A tryptophan on a helix, surrounded by phenylalanines, marks this site on a JAB domain-containing protein from Paenibacillus. The structures and outcomes described here were computed, not measured.

Target sequence: MAETSLNNIQMTIKAYEELLAICARLYPHEACGVLAQSEFSESVDLVLPIQNVHDHPENFFSFHPREWTHTFFGMQKNRQQLAGFFHSHPHSEALPSLSDYDGFVPLTGMTYWIVSLQEADSPSVQPYQMRDGQLKSLPLVLA

Starting nanobody: DVQLVESGGGLVQPGGSLRLSCAASESISNIAELAWYRQGPGEQRELVAVIVVGFPIAYADSVKGRFTISRDNAKNMVYLLMSNLRPEDTAVYYCNRNRRGPWGQGTQVTVSS

Structure prediction before any mutation:
């Protein structure tokens, strides 16, 4: 089987720190939202949280519909590109769960970011991309 | 590799209805973001409605309650049902995926008495 080299994905240090802070603030609920790139940025530089309105927010997430709408149209108005989606795992590793896997749709050009708060003094961020029906991890480069 | 072709526009009186169609050349089952945009005379293209699979359908405030976006994966179609049309809805309407070019020719909607 031929091995395909995965491209890395870049995130600014400011956005990385902001992502971790948002996820920590919402603990023990799953934080969720979108990640975006400013018009001329080659890196993910915007973290746009959306309220989690799931009935069981410690283990699942659902976007607040009005906040989702406002966020998506805001990105269009500001010429920001939707780069990916994020959610946090307050009590588990930054690996897709079965429910995460069932909820992921093979989205061309989209990345799925999981933030683990399992170890409070060592949070981790792992982006994924769906390829051939499987989530493949992407190397994250802070810029 | 997926071409999207818009149709169903026309001239309609205020308060009228139209259904716009967007035909895809290939399966849209793997396309998570499908949207309608419009561009009025001298204006920038603006988002009207969007389906992102797994997330709530989103509408521009100016069309909420009057327009309905839907998709039919079996027919490879995206629709925009427009009702209670107003003169300010006059525009060329485009459908697109992932907000990426190339854009199609669009379909003209003209609301005039």
């Amino acid at each position: 089987m031929a091995e395909t080299s995965l491209n890395n994905i870049q995130m600014t240090i400011k956005a990385y720190e902001e992502l971790l802070a948002i996820c920590a603030r919402l603990y023990p609920h799953e934080a969720c939202g979108v990640l975006a790139q400013s018009e001329f940025s080659e890196s993910v530089d915007l973290v746009l949280p959306i309220q989690n309105v799931h009935d069981h927010p410690e283990n699942f997430f659902s976007f607040h519909p009005r906040e989702w709408t406002h966020t998506f149209f805001g990105m269009q108005k500001n010429r920001q590109q939707l780069a990916g989606f994020f959610h946090s795992h307050p009590h588990s590793e930054a690996l897709p769960s079965l429910s995460d896997y069932d909820g992921f749709v093979p989205l061309t050009g989209m990345t799925y970011w999981i933030v683990s708060l399992q170890e409070a003094d060592s949070p981790s961020v792992q982006p994924y991309q769906m390829r051939d029906g499987q989530l493949k991890s992407l190397p994250l480069v802070l810029a | 590799d997926v071409q999207l072709v818009e149709s169903g526009g026309g001239l309609v009186q205020p308060g009228g209805s139209l259904r716009l169609s967007c035909a895809a050349s290939e399966s849209i089952s793997n396309i998570a973001e499908l949207a309608w945009y419009r561009q009025g005379p001298g204006e920038q293209r603006e988002l009207v409605a969007v389906i992102v699979v797994g997330f709530p359908i989103a509408y521009a405030d100016s069309v909420k309650g009057r327009f309905t976006i839907s998709r039919d994966n079996a027919k490879n179609m995206v629709y925009l049902l427009m009702s209670n049309l107003r003169p300010e809805d006059t525009a060329v309407y485009y459908c697109n995926r992932n907000r990426r070019g190339p854009w199609g020719q669009g379909t003209q909607v003209t609301v005039s008495s």

Numbering runs sequentially along each chain, without an antibody scheme. The binder's CDR2 lay against the target helix bearing W68 and F72, with CDR1 and CDR3 reaching nearby loops. Every replacement was made in the binder.

## Step 1: V50L

V50, in CDR2, rested on target F72. From what the model says, V50L likely diminished binding. No reliable pose emerged, but leucine's longer reach may have fitted poorly against the ring.

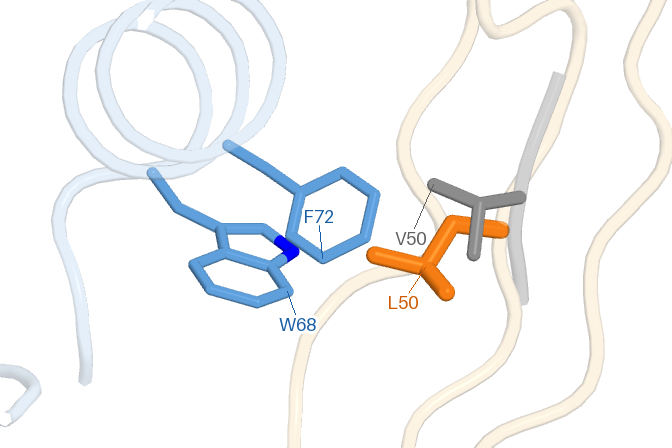
V50L near target W68 and F72, with the old side chain gray, the new one orange and target residues blue. Throughout, dashed lines are the polar contacts of just the one model drawn; the text counts only contacts that most of the models share.

## Step 2: V50I, P56K, I57E, N98W

Besides V50 on F72, this step replaced P56, which packed against target P65 and W68 and hydrogen-bonded to W68 through its backbone. I57 grazed T69, and N98 had no steady partner. The set appeared to compromise predicted binding. The pose was uncertain, though new charges beside a hydrophobic patch are a possible cause.

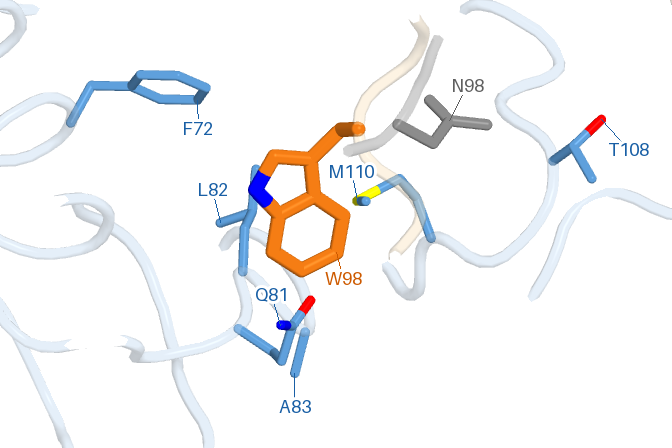
N98W, laid onto the earlier pose, near target F72, L82 and M110.

## Step 3: N30S, F55E

N30, in CDR1, brushed target P106, while F55, in CDR2, nestled against F63, W68 and F85. With this pair, modelled binding got worse, and no dependable pose was found. Burying a charge among aromatic rings could be costly, although F55E was not tested alone.

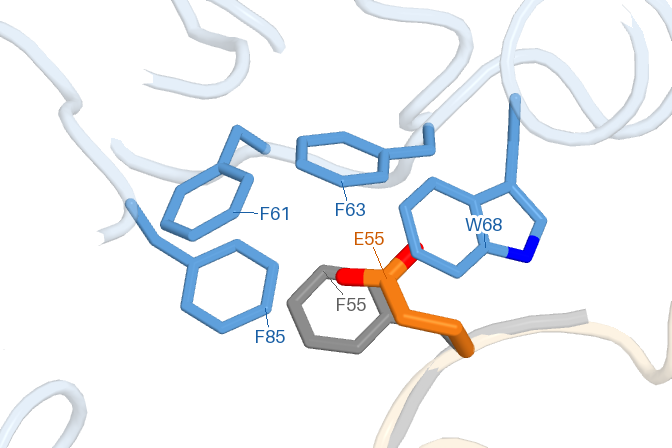
F55E, laid onto the earlier pose, near target F63, W68 and F85.

## Step 4: P56N

Here only the proline against target P65 and W68 changed. The binder bearing P56N was predicted to engage less tightly than the running best. Its placement was unclear, but proline's ring probably both supplied nonpolar contact and held the backbone ready for its hydrogen bond.

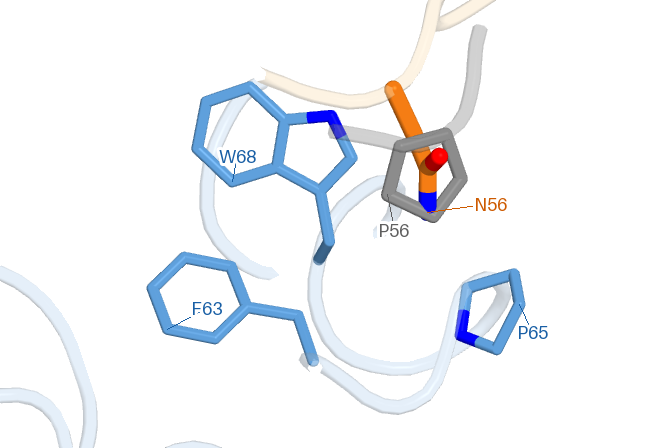
P56N beside target F63, P65 and W68.

## Step 5: A32S, P56A

A32, in CDR1, touched target L107, and P56 still lay on P65 and W68. Relative to the running best, these replacements weakened the computed association and left the pose unresolved. Losing proline's rigidity would again fit, though serine's polarity beside L107 may have contributed.

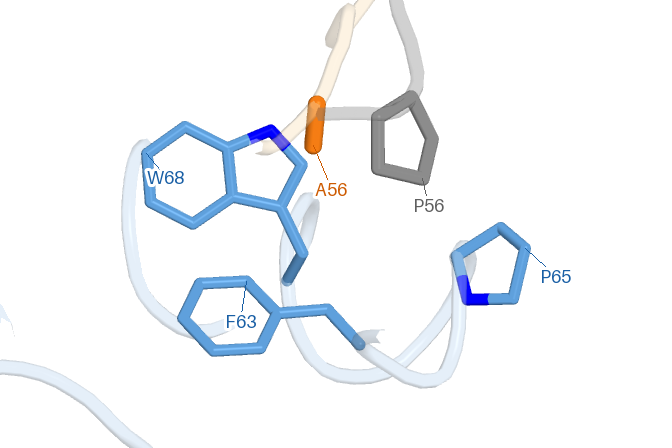
P56A beside target F63, P65 and W68.

## Step 6: Y59K

Y59, in CDR2, only skimmed target T69 and F73. Predicted binding improved after Y59K, making this the running best.

Lysine was just as peripheral, and the changes came elsewhere. Binder R99 gained a hydrogen bond to target Q76, binder R100 gained one to the L82 backbone, and binder E33 shifted from F72 to M110. The benefit may have been indirect, through a small resettling of the interface.

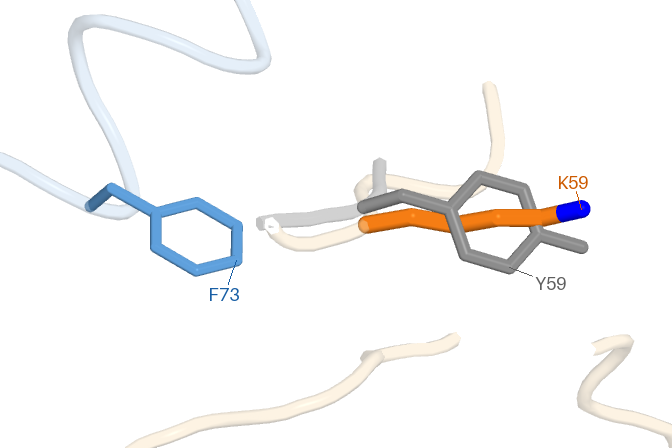
Y59K near target F73.

## Step 7: N30W, F55S, R97Y, R99Q

N30 now shared a backbone hydrogen bond with target T108, and F55 sat among the aromatic rings. In CDR3, R97 had no regular contact, while R99 bonded to Q76 and the Q80 backbone. According to the model, this combination likely diminished binding greatly. No trustworthy pose resulted. Shortening R99 and putting a polar group at 55 are both plausible causes.

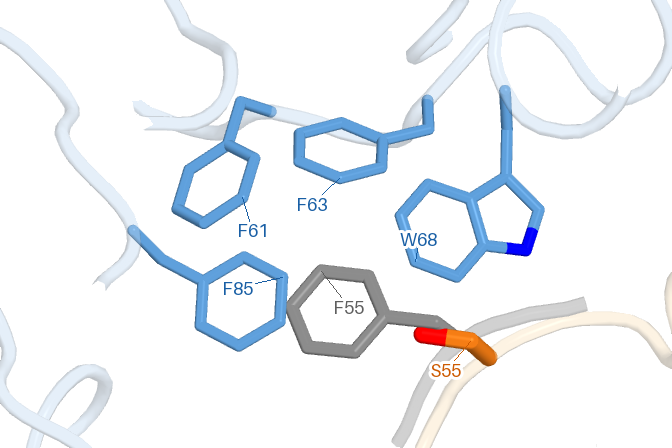
F55S, laid onto the earlier pose, near target F63, W68 and F85.

## Step 8: I31V, A32F, F55A, G101A

A32 touched target L107, and F55 touched F63, W68 and F85. Neither I31 nor G101 made lasting contact. Together, the replacements appeared to compromise computed binding. Without a credible pose, contacts could not explain why.

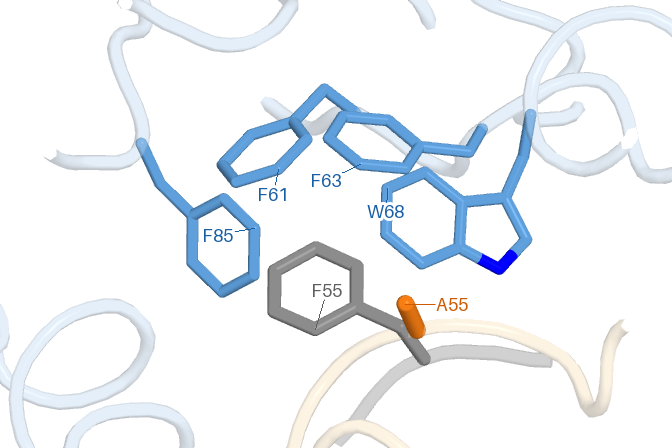
F55A near target F63, W68 and F85.

## Step 9: A32Y, F55A, K59L, G101A

A32, F55 and G101 began as in the previous step, and K59 grazed target T69 and F73. Modelled binding got much better, and all four replacements entered the running best.

Y32 rested on target M110. A55 kept F63 and W68 but lost F85, while binder P56 gained F63. Binder E33 returned to F72, R100 lost its hydrogen bond, and L59 stayed marginal. A smaller residue at 55 may have let CDR2 settle closer. Yet F55A and G101A also appeared in step 8, so the outcome evidently depended on the accompanying changes.

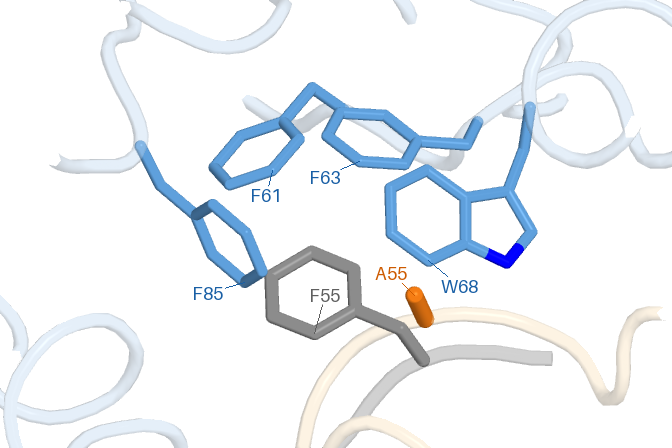
F55A with target F63, W68 and F85.

## Step 10: E33W

E33, in CDR1, leaned on target F72. The binder bearing E33W was predicted to engage far less tightly than the running best. The pose was uncertain, but tryptophan may simply have been too bulky, however hydrophobic its surroundings.

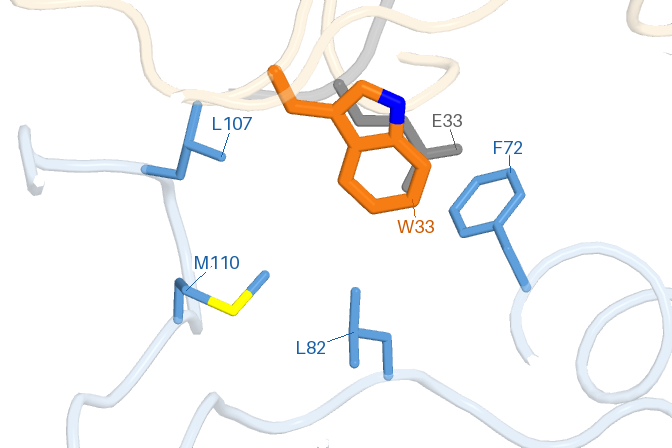
E33W near target F72, L82, L107 and M110.

## Step 11: N30P, V52T

N30 lightly touched target P106 and L107, while V52, in CDR2, packed against W68, F72 and F85. The pair sharply weakened the computed association, leaving no clear pose. Threonine has valine's shape but would bring a hydroxyl among the rings, and proline could have distorted CDR1.

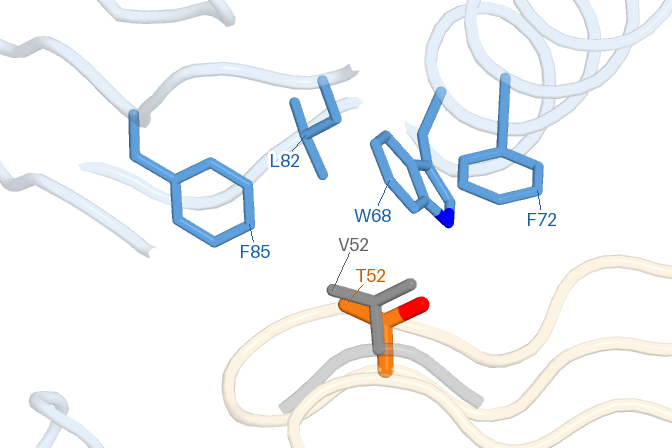
V52T, laid onto the earlier pose, near target W68, F72 and F85.

## Step 12: G54S, P56F, I57Y, L59S

In CDR2, P56 contacted target F63, P65 and W68. G54 just reached F85, I57 brushed T69, and L59 skimmed T69 and F73. Predicted binding deteriorated greatly after these replacements. No pose was convincing, and exchanging both glycine and proline may have disrupted the loop's turn.

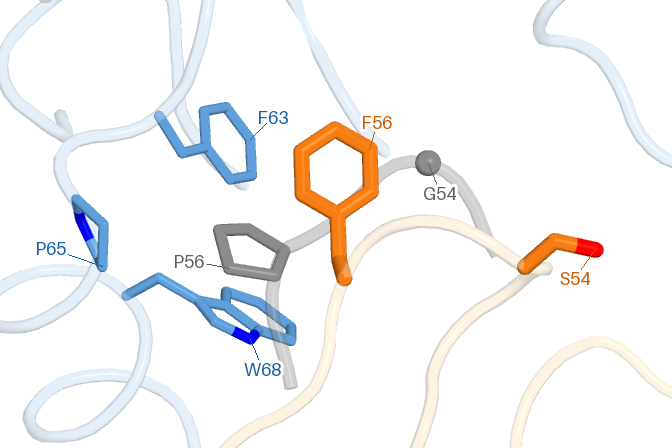
P56F and G54S, laid onto the earlier pose, near target F63, P65 and W68.

## Step 13: N30P, R99L

N30 grazed target P106 and L107, while R99 lay on Q76 and hydrogen-bonded to the Q80 backbone. The model indicated that this pair likely diminished binding severely, and it gave no reliable pose. Leucine cannot make arginine's side-chain hydrogen bond, but N30P was also part of the loss in step 11.

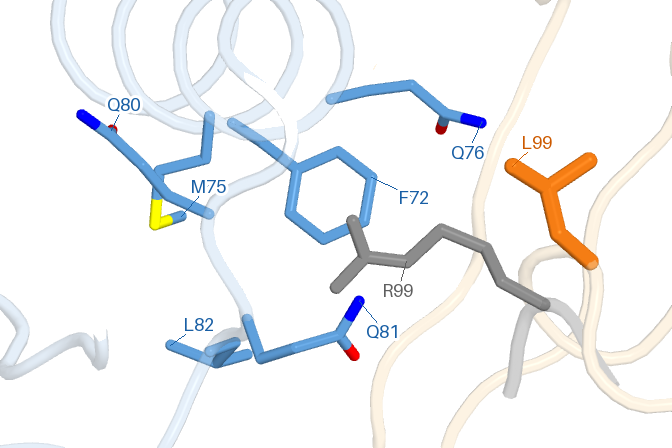
R99L near target M75, Q76 and Q80.

## Step 14: N30V, A55Q

N30 sat at the edge of target P106 and L107, and A55 touched F63 and W68. These replacements appeared to compromise predicted binding badly.

Q55 added contact with F85 and binder V53 reached L107, but binder P56 lost F63. V30 remained peripheral. The contacts do not clearly explain so large a drop, though a polar amide may have suited the aromatic cluster poorly.

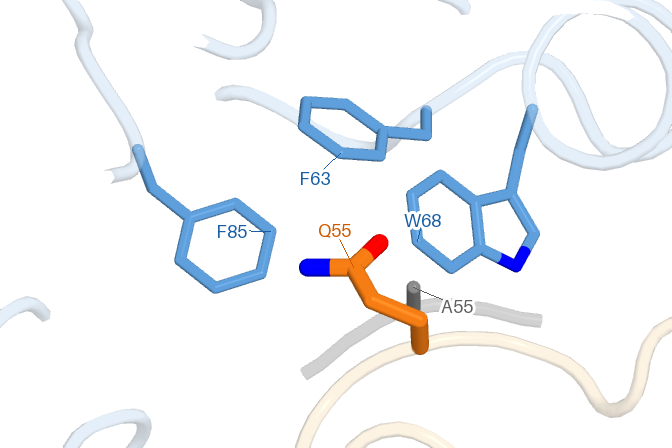
A55Q near target F63, W68 and F85.

## Step 15: Y32F, R99L

Y32 rested on target M110, and R99 held Q76 and the Q80 backbone. With both replaced, modelled binding got much worse, and the pose was indeterminate. The recurrence of R99L cast suspicion on the lost arginine, although removing tyrosine's hydroxyl could also have mattered.

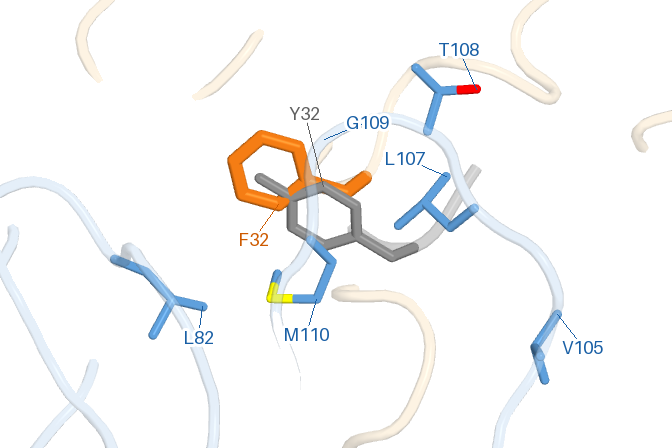
Y32F near target L107, T108 and M110.

## Step 16: Y32A, L59M

Y32 again began on target M110, with L59 skirting T69 and F73. The binder bearing these replacements was predicted to engage far more tightly than the running best, and both were kept.

A32 touched L107 as well as M110, and binder N30 regained its backbone hydrogen bond with T108. Binder V53 reached L107, V52 traded F85 for L82, and M59 stayed at the rim. Removing tyrosine's bulk may have let CDR1 approach the target loop, but the two replacements were not separated.

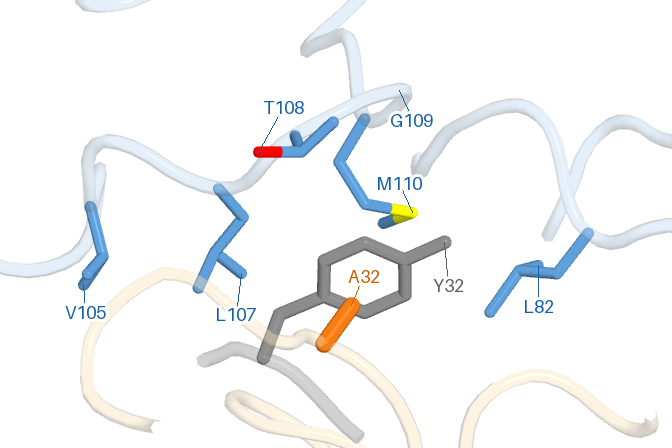
Y32A near target L107, T108 and M110.

## What this target wants

The design from step 16 was the overall best, with a confidently modelled interface and predicted binding far above the start. Its net changes were F55A, Y59M and G101A.

Final nanobody: DVQLVESGGGLVQPGGSLRLSCAASESISNIAELAWYRQGPGEQRELVAVIVVGAPIAMADSVKGRFTISRDNAKNMVYLLMSNLRPEDTAVYYCNRNRRAPWGQGTQVTVSS

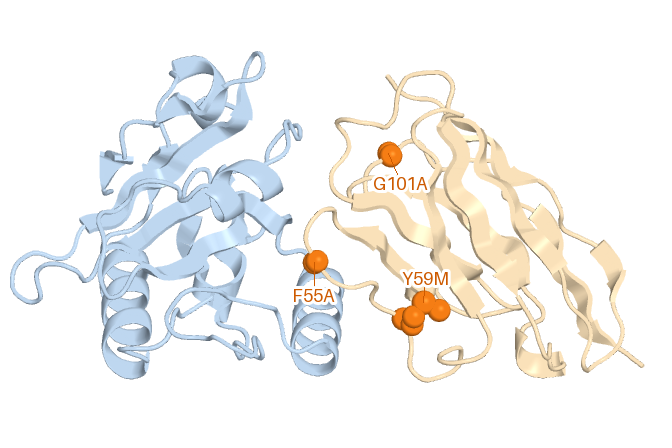
The final complex, with the target pale blue, the binder pale orange and side chains that differ from the start as orange spheres.

The predictions favor compact, nonpolar binder residues against the target's aromatic face: V50 on F72, V52 on W68 and F72, and A55 and P56 against F63 and W68. Binder L47, A58 and A60 extend that contact along the helix. In CDR1, they favor a small residue at 32 beside target L107 and M110, with the backbone of N30 bonding to T108. In CDR3, they favor the long, hydrogen-bonding R99, which reaches the target backbone at M75 and Q80. Position 59 mattered despite little contact, so its preferred chemistry remains unclear.

Single replacements argue against leucine at 50, asparagine at 56 and tryptophan at 33. Combined replacements argue more tentatively against polar side chains at 52 or 55, and against giving up N30 or R99. No variant that lost P56 was predicted to bind as well as its parent.